# Reading a nanobody interface on a head-tail adaptor protein

A tryptophan on one of the target's strands is the landmark of this site, with strand backbone, arginines and short loops nearby. The target is a head-tail adaptor protein from Hyphomicrobiales, and the binder is a 124-residue nanobody. All structures and binding effects here are computed, not measured, and may be mistaken.

Target sequence: MIDPGRLKTRLTILAPVETPDGQGGVARDYATQATVWAAVTPLSARGEVAADAAGAVVRVRITLRSNVELGLQHRLRDRGRDYRVVSIRAIEDGRFNEIDAEQRVE

Starting nanobody: QVQLVESGGGSVQAGGSLRLSCAASGSIDRILTMAWFRQAPGKGREGVAVITETTYYADAVKGRFTISQDNAKNTLYLQMNSLKPEDTAMYYCAASENGFDGYYGLKPSYYDYWGQGTQVTVSS

Modelled complex:
């Protein structure tokens, strides 16, 4: 059972916003949807070192309650760093979501 | 683990004013959003006003209603001016551990804690 007190980081959920680009397509931007309490666990100590991996990836695992809309098209902001959502899985009988998220640094 | 108790409802003639209060108690330190919702008979519950670090209002009440908080008393308020018969509804206080921005705070499914409601009746 996850104790809500372990969720100590205020994390911002950014929703995709699509606007017409004047060419028959859309431009995608992101707008604030909500700030939530989350646990954020760094995973990126295993940055890539192979020659074909051009830079480090900051990876995090995030636990938050399932009481907010969140999908693969959202982004997550923690202290000014924006992460893309890689995967979402329900845990604790659907009361929480566990998210893997990443940002490529350089 | 959060309790919300509304008060201040009643009957008033159109053009009148009422002030609703919601006393919050329990584990309130993690609450990031409080809001007022309303439900008229035969209709769904709809968002009225939301307060986080800022305020947001449904279009139907902009300029007439003001949401505010007194953190020293753990009390949420809704000042309702220029009341119309359309404002007749059961009014509910709601709270969430999430901090919703703008429009997102008007969705009732996002709130974990609810009061019992207080009736507002506006006669013409």

Numbering runs sequentially along each chain, without an antibody scheme. Initially, the binder's CDR1 residues R30 and L32 rest on that tryptophan, W37. Binder residues 97–104, in CDR3, follow the target's strand from W37 back to T32, and D112, also in CDR3, pairs with target R65. Replacements always refer to the binder, and each design is built from the running best.

## 1. R30→N + D101→N + Y104→A

First up is R30→N + D101→N + Y104→A. Predicted verdict: loss. No reliable complex emerges. Binder R30 normally lies against target W37 and hydrogen-bonds to the backbone of P4 and L7, while D101 and Y104 cover target T32 and Q33. Shortening residues 30 and 104 may sacrifice that coverage, but the effects cannot be separated.

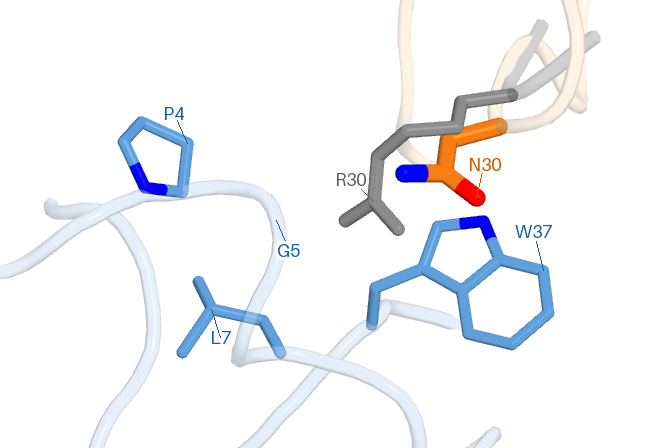
R30→N near target P4, L7 and W37, with the old side chain gray, the new one orange and target residues blue. Dashes in these pictures mark polar contacts in a single prediction; only those that persist from model to model count as bonds in the text.

## 2. L32→K + N98→D + D101→P

Consider L32→K + N98→D + D101→P. Relative to the running best, predicted affinity is lowered, and the binder's placement becomes uncertain. Charges replace the leucine on target W37 and the asparagine bonded to target N67. Proline also lacks a backbone NH, which could disturb pairing with target Q33. Any of these might be responsible.

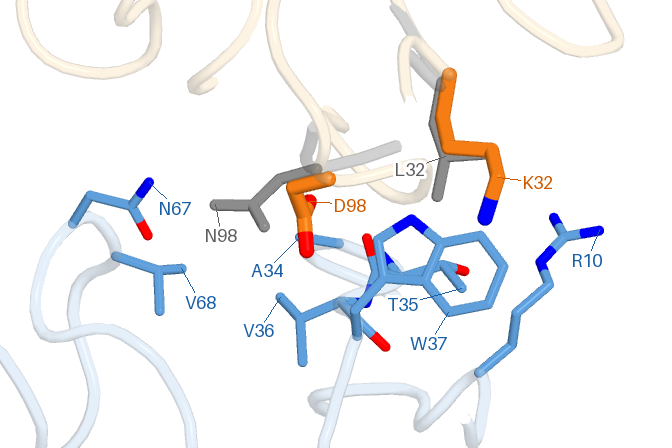
N98→D and L32→K, overlaid on the earlier pose, near target R10, V36, W37 and N67.

## 3. R30→Y + G99→S

R30→Y + G99→S appears detrimental to predicted binding, with no dependable docking. Tyrosine cannot reproduce arginine's flexible reach to the target backbone. Serine adds a side chain where binder G99 bonds backbone to backbone with target T35. Neither is tested alone.

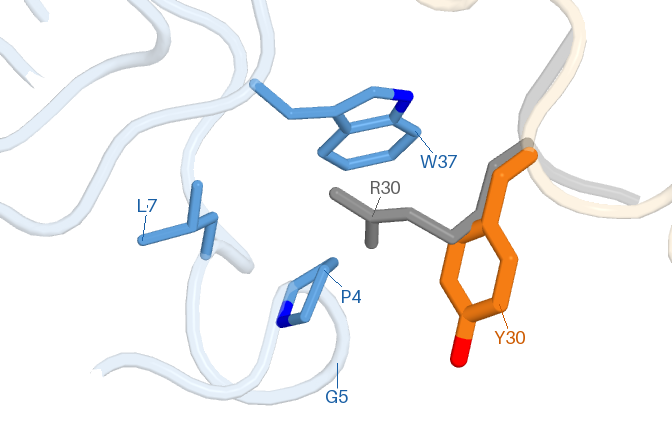
R30→Y beside target P4, L7 and W37.

## 4. D112→E

Our calculations indicate that D112→E is neutral toward complex formation. The longer acid trades the salt bridge with target R65 for a hydrogen bond to N67. Meanwhile, binder K107 pairs with target E69, and binder Y110 engages N67. These changes seem to balance, and the running best keeps D112.

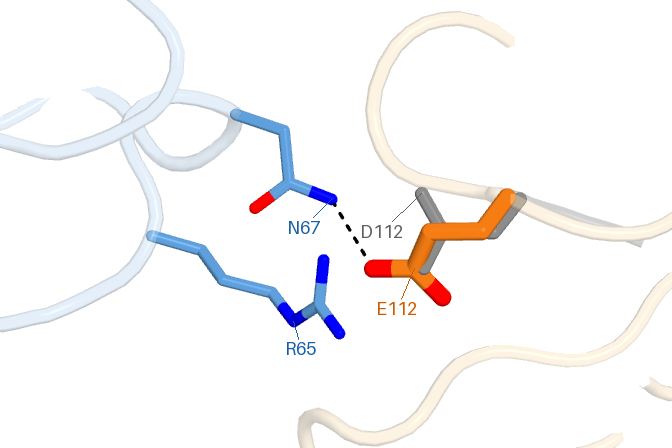
D112→E with target R65 and N67.

## 5. G99→N

Next comes G99→N. Predicted verdict: loss. This replacement alone leaves the model unable to place the binder convincingly. Glycine allows close approach and unusual backbone angles, so I infer that its pairing with target T35 benefits from one or both.

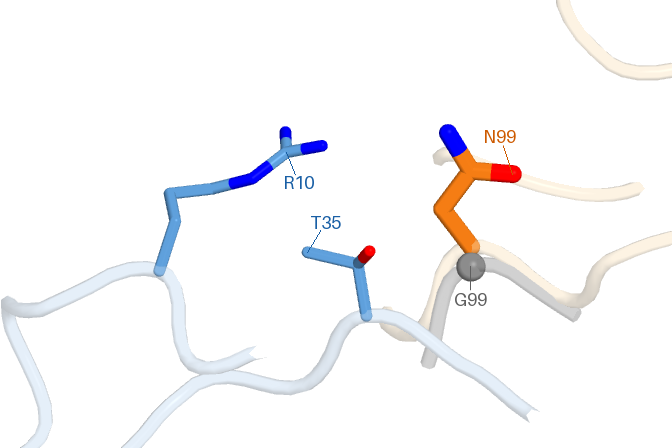
G99→N near target R10 and T35.

## 6. N98→Y

Take N98→Y. Predicted affinity falls below that of the running best, and no trustworthy arrangement is found. The binder's asparagine nestles against target V36 while hydrogen-bonding to N67. A large ring probably cannot do both in the same space.

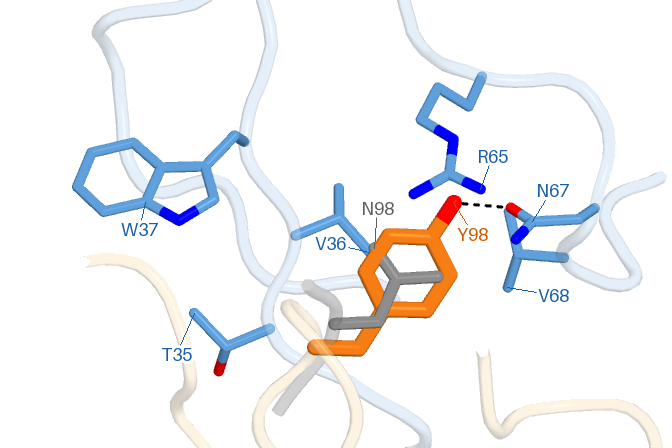
N98→Y among target V36, R65 and N67.

## 7. R30→F + G99→R

R30→F + G99→R looks detrimental to binding in the model, leaving the complex poorly defined. Phenylalanine could stack on target W37, but cannot donate arginine's side-chain hydrogen bonds. Arginine at 99 may crowd the pairing with target T35. The starting nanobody remains the running best.

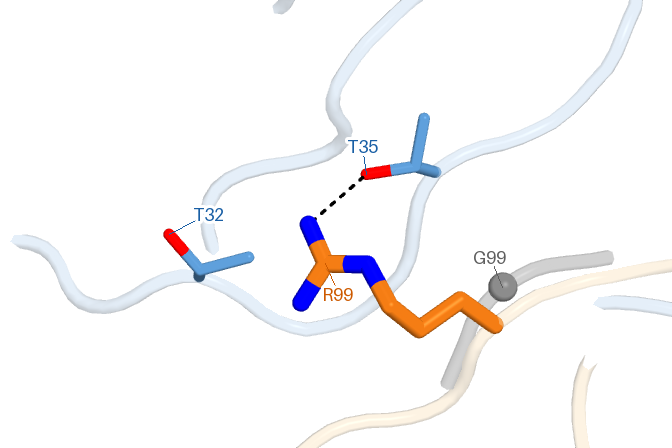
G99→R near target T32 and T35.

## 8. D101→V

Our calculations indicate that D101→V favors complex formation, so it is carried forward. Valine preserves the backbone bond to target Q33 and extends the packing from T32 onto Q33. Binder N98 adds a bond to the backbone of target N67, and binder Y110 settles against N67 and V68. Valine suits extended backbones, and shedding a charge may make this position easier to bury.

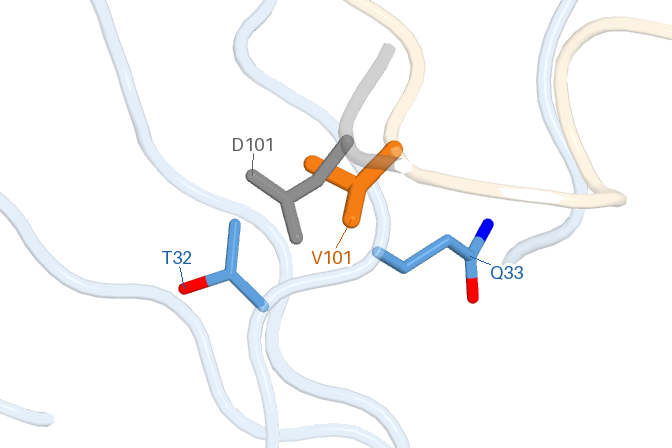
D101→V against target T32 and Q33.

## 9. R30→S

Now for R30→S. Predicted verdict: loss. Serine only grazes target W37, and the hydrogen bonds from residue 30 to L7 and W37 disappear. Binder E97 also loses its backbone bond to W37. This single replacement suggests that arginine's length and polar tip help secure this end of the interface.

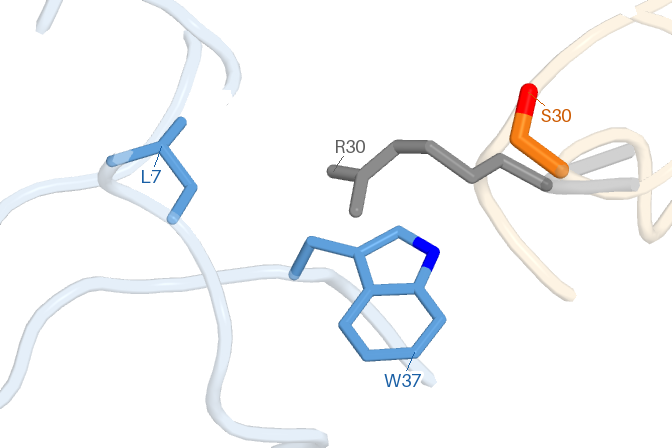
R30→S beside target L7 and W37.

## 10. F100→W + Y110→F

Consider F100→W + Y110→F. Relative to the running best, computed affinity is raised, and both are kept. The larger ring at 100 still covers target A34 and now reaches V68. Residue 110, however, gives up its packing on target N67, V68 and E69 and its bond to the E69 backbone. Binder E97 gains a salt bridge with target R65, while binder N98 loses its bond to the N67 backbone. These mixed changes do not single out a cause.

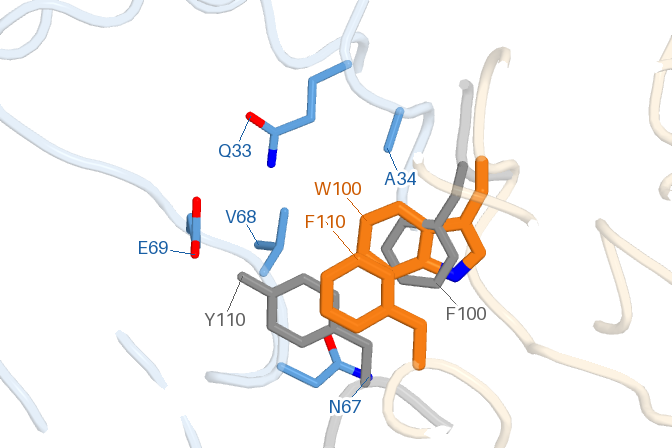
F100→W and Y110→F near target A34, N67, V68 and E69.

## 11. N98→S + G99→F + Y104→V

N98→S + G99→F + Y104→V appears strongly detrimental to predicted binding, and no credible complex forms. The side chains that met target V36, N67 and Q33 shrink, while a ring replaces the glycine opposite target T35. Lost contact and crowding could both contribute.

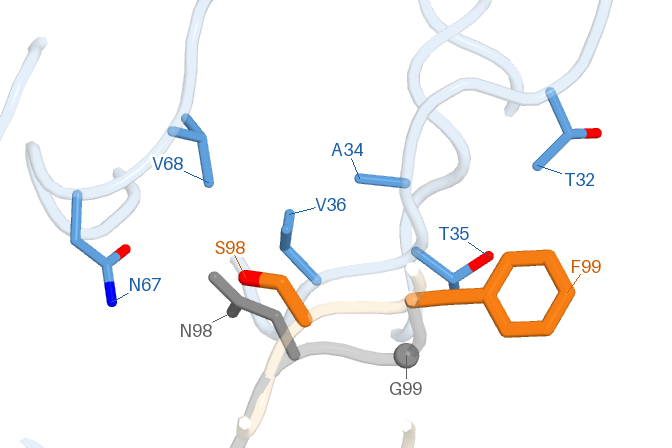
N98→S and G99→F near target T35, V36 and N67.

## 12. N98→G

Our calculations indicate that N98→G strongly disfavors complex formation. Packing on target V36 and the hydrogen bond to N67 vanish, leaving only a faint contact with T35. Since tyrosine also does poorly here, the position seems to need asparagine's particular size and polarity.

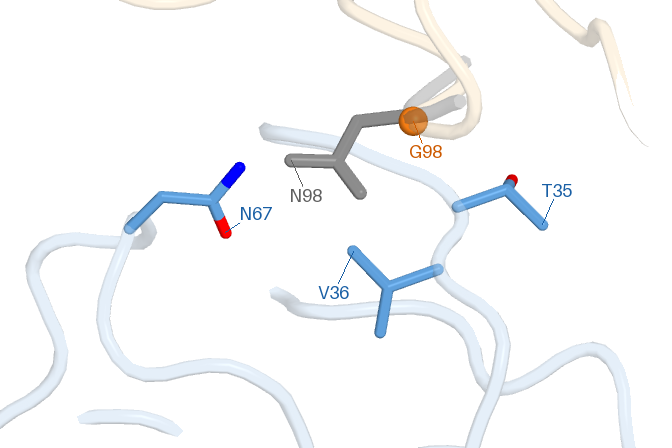
N98→G with target T35, V36 and N67.

## 13. V101→S

This design tests V101→S. Predicted verdict: neutral. Serine retains the packing on target T32 and Q33 and the backbone pairing with Q33, and adds a hydrogen bond to the T32 backbone. Valine stays, but serine's similar showing suggests that being small and uncharged matters more here than being hydrophobic.

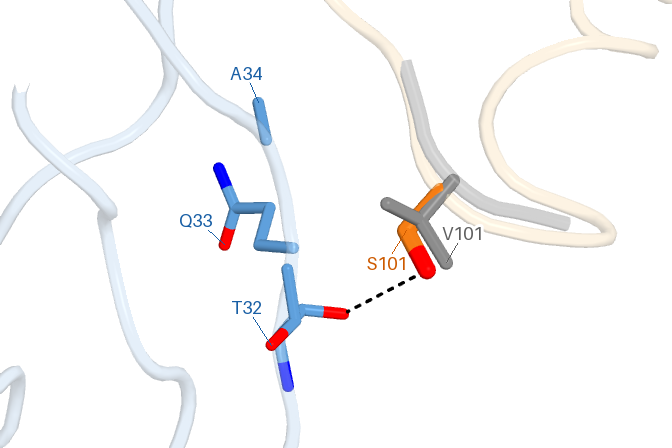
V101→S beside target T32, Q33 and A34.

## 14. R30→V + V101→F + Y104→V

Take R30→V + V101→F + Y104→V. Predicted affinity drops far below that of the running best. Binder V30 keeps only a backbone bond to target W37, and binder E97 loses its own. F101 spreads over target T32, A34 and T35 but abandons the pairing with Q33, while V104 makes no lasting contact. The new packing apparently cannot repay these combined losses.

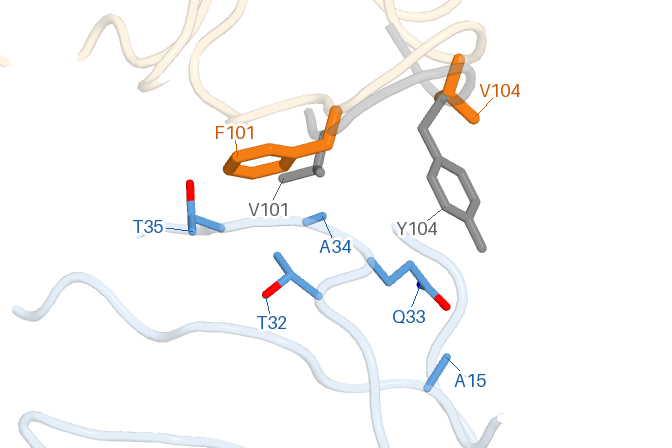
V101→F and Y104→V near target T32, Q33, A34 and T35.

## 15. Y104→R + D112→E

Y104→R + D112→E appears highly detrimental to binding in the model. Arginine still packs on target Q33, and adds a hydrogen bond to it and a salt bridge with E69. E112 again swaps target R65 for N67, and binder V101 slips off target T32. D112→E was neutral earlier, which casts suspicion on the arginine, although the rest of the binder has since changed. The contacts do not explain so large a drop.

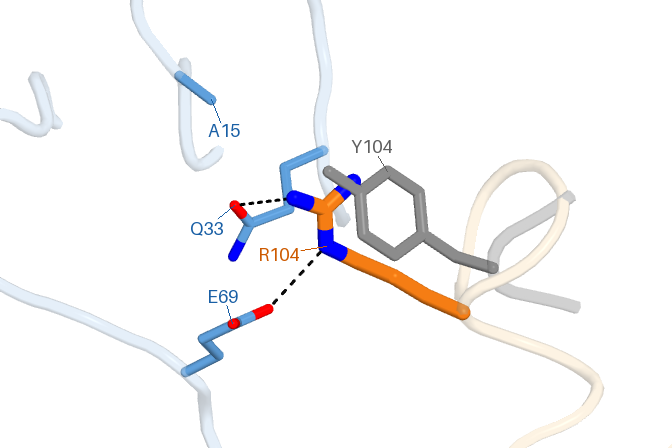
Y104→R with target A15, Q33 and E69.

## 16. G99→L + W100→F + G102→N

Our calculations indicate that G99→L + W100→F + G102→N heavily disfavors complex formation. Leucine keeps the backbone bond to target T35 and packs on it, F100 holds A34 but lets go of V68, and residue 102 stays clear of the target. Binder F110 and D112 gain contacts around target N67, while the bond from binder R30 to W37 and the bridge from binder E97 to R65 are lost. Given the other results at 99, strain from leucine is plausible but unproven.

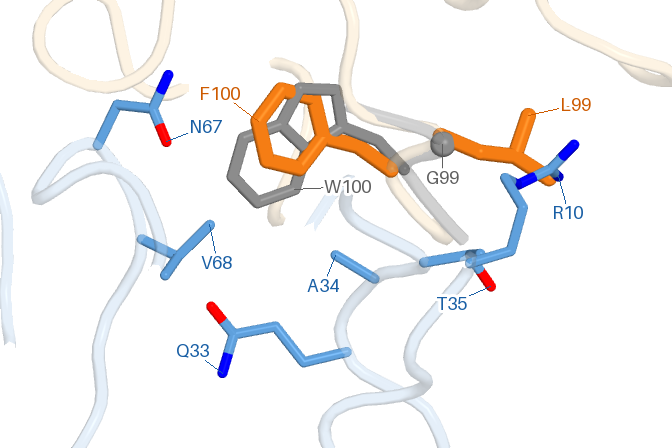
W100→F and G99→L near target A34, T35 and V68.

## 17. L32→S + E97→D + W100→F

Here we have L32→S + E97→D + W100→F. Predicted verdict: gain, and all three are carried forward. Binder S32 replaces leucine's packing on target R10 and W37 with a hydrogen bond to R10. D97 bonds to R10 through its backbone, giving up the links to target W37 and R65.

As in design 16, F100 releases target V68, binder F110 packs on N67 and V68, binder D112 bonds to N67, and binder R30 loses its backbone bond to W37. Since those shifts accompany opposite outcomes, the new bonds to R10 are a tempting explanation, though no replacement is isolated.

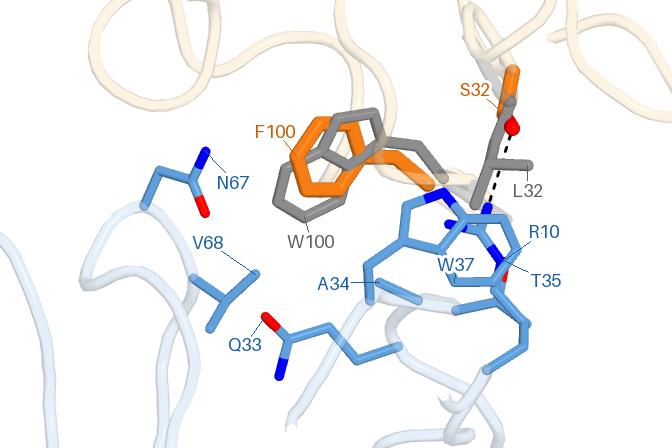
W100→F and L32→S near target R10, A34, W37 and V68.

## 18. Y104→H + D112→N

Consider Y104→H + D112→N. Relative to the running best, expected affinity is sharply lowered, and the binding geometry is unresolved. Histidine offers target Q33 a smaller ring. Asparagine might still bond to target N67, but cannot form a salt bridge with R65. Either change could matter.

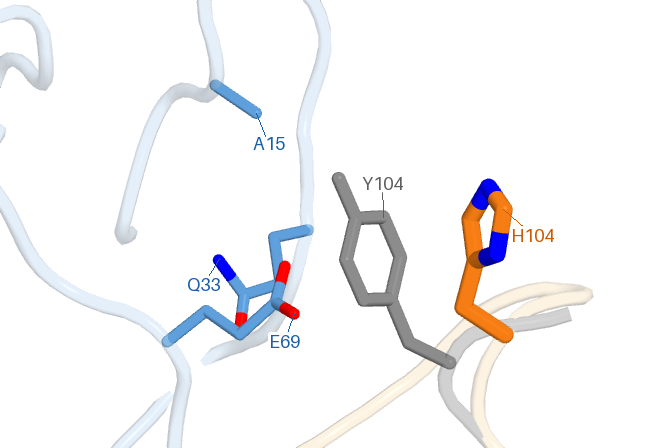
Y104→H, overlaid on the earlier pose, near target A15, Q33 and E69.

## 19. N98→Q + G99→L

N98→Q + G99→L appears severely detrimental to predicted binding, with no reliable fit to the target. Glutamine preserves the amide but lengthens a side chain fitted to target V36 and N67, and leucine adds bulk opposite T35. Both positions have already proved sensitive individually.

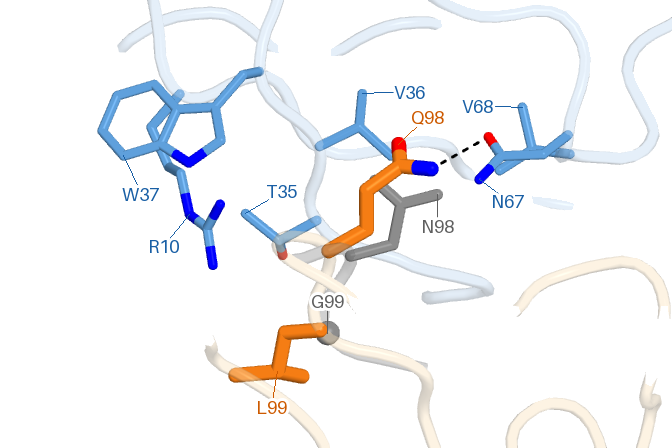
N98→Q and G99→L near target T35, V36 and N67.

## What this target wants from a binder

The overall best is design 17, carrying L32→S + E97→D + D101→V + Y110→F relative to the start. Its predicted binding is far better than the starting nanobody's, and its interface is modelled with confidence.

Final sequence: QVQLVESGGGSVQAGGSLRLSCAASGSIDRISTMAWFRQAPGKGREGVAVITETTYYADAVKGRFTISQDNAKNTLYLQMNSLKPEDTAMYYCAASDNGFVGYYGLKPSFYDYWGQGTQVTVSS

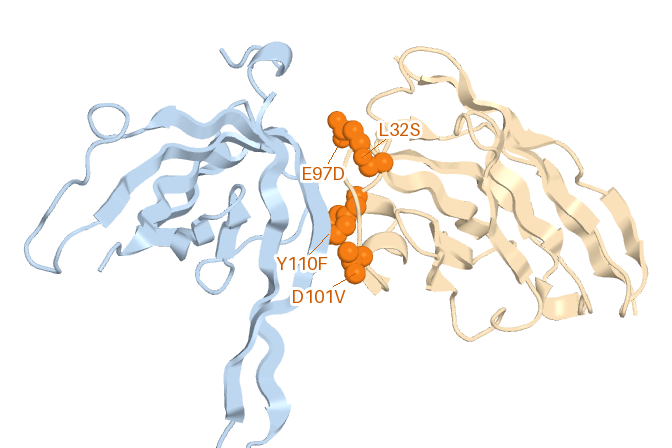
The final complex, with the target pale blue, the binder pale orange and side chains that differ from the start as orange spheres.

The predictions favor a CDR3 that pairs with the backbone of target Q33 and T35. That means glycine at binder position 99 and a small uncharged residue, valine or serine, at 101. Alongside them, binder N98 supplies a compact amide for target V36 and N67, and an aromatic at 100 covers A34. In CDR1, the long, polar R30 spans target W37 and the L7 backbone.

Support is less direct for binder S32 and D97 at target R10, Y104 on target Q33, and F110 on the N67–E69 loop, since these are only changed in combinations. Binder K107 pairs with target E69 but is never varied. An acid suits binder position 112, where aspartate reaches target R65 and N67.

The predictions argue against adding a side chain at 99, resizing N98 or shortening R30, and every design that replaces Y104 fares worse. They also caution against trusting an attractive new contact, since even a new salt bridge can accompany much weaker predicted binding.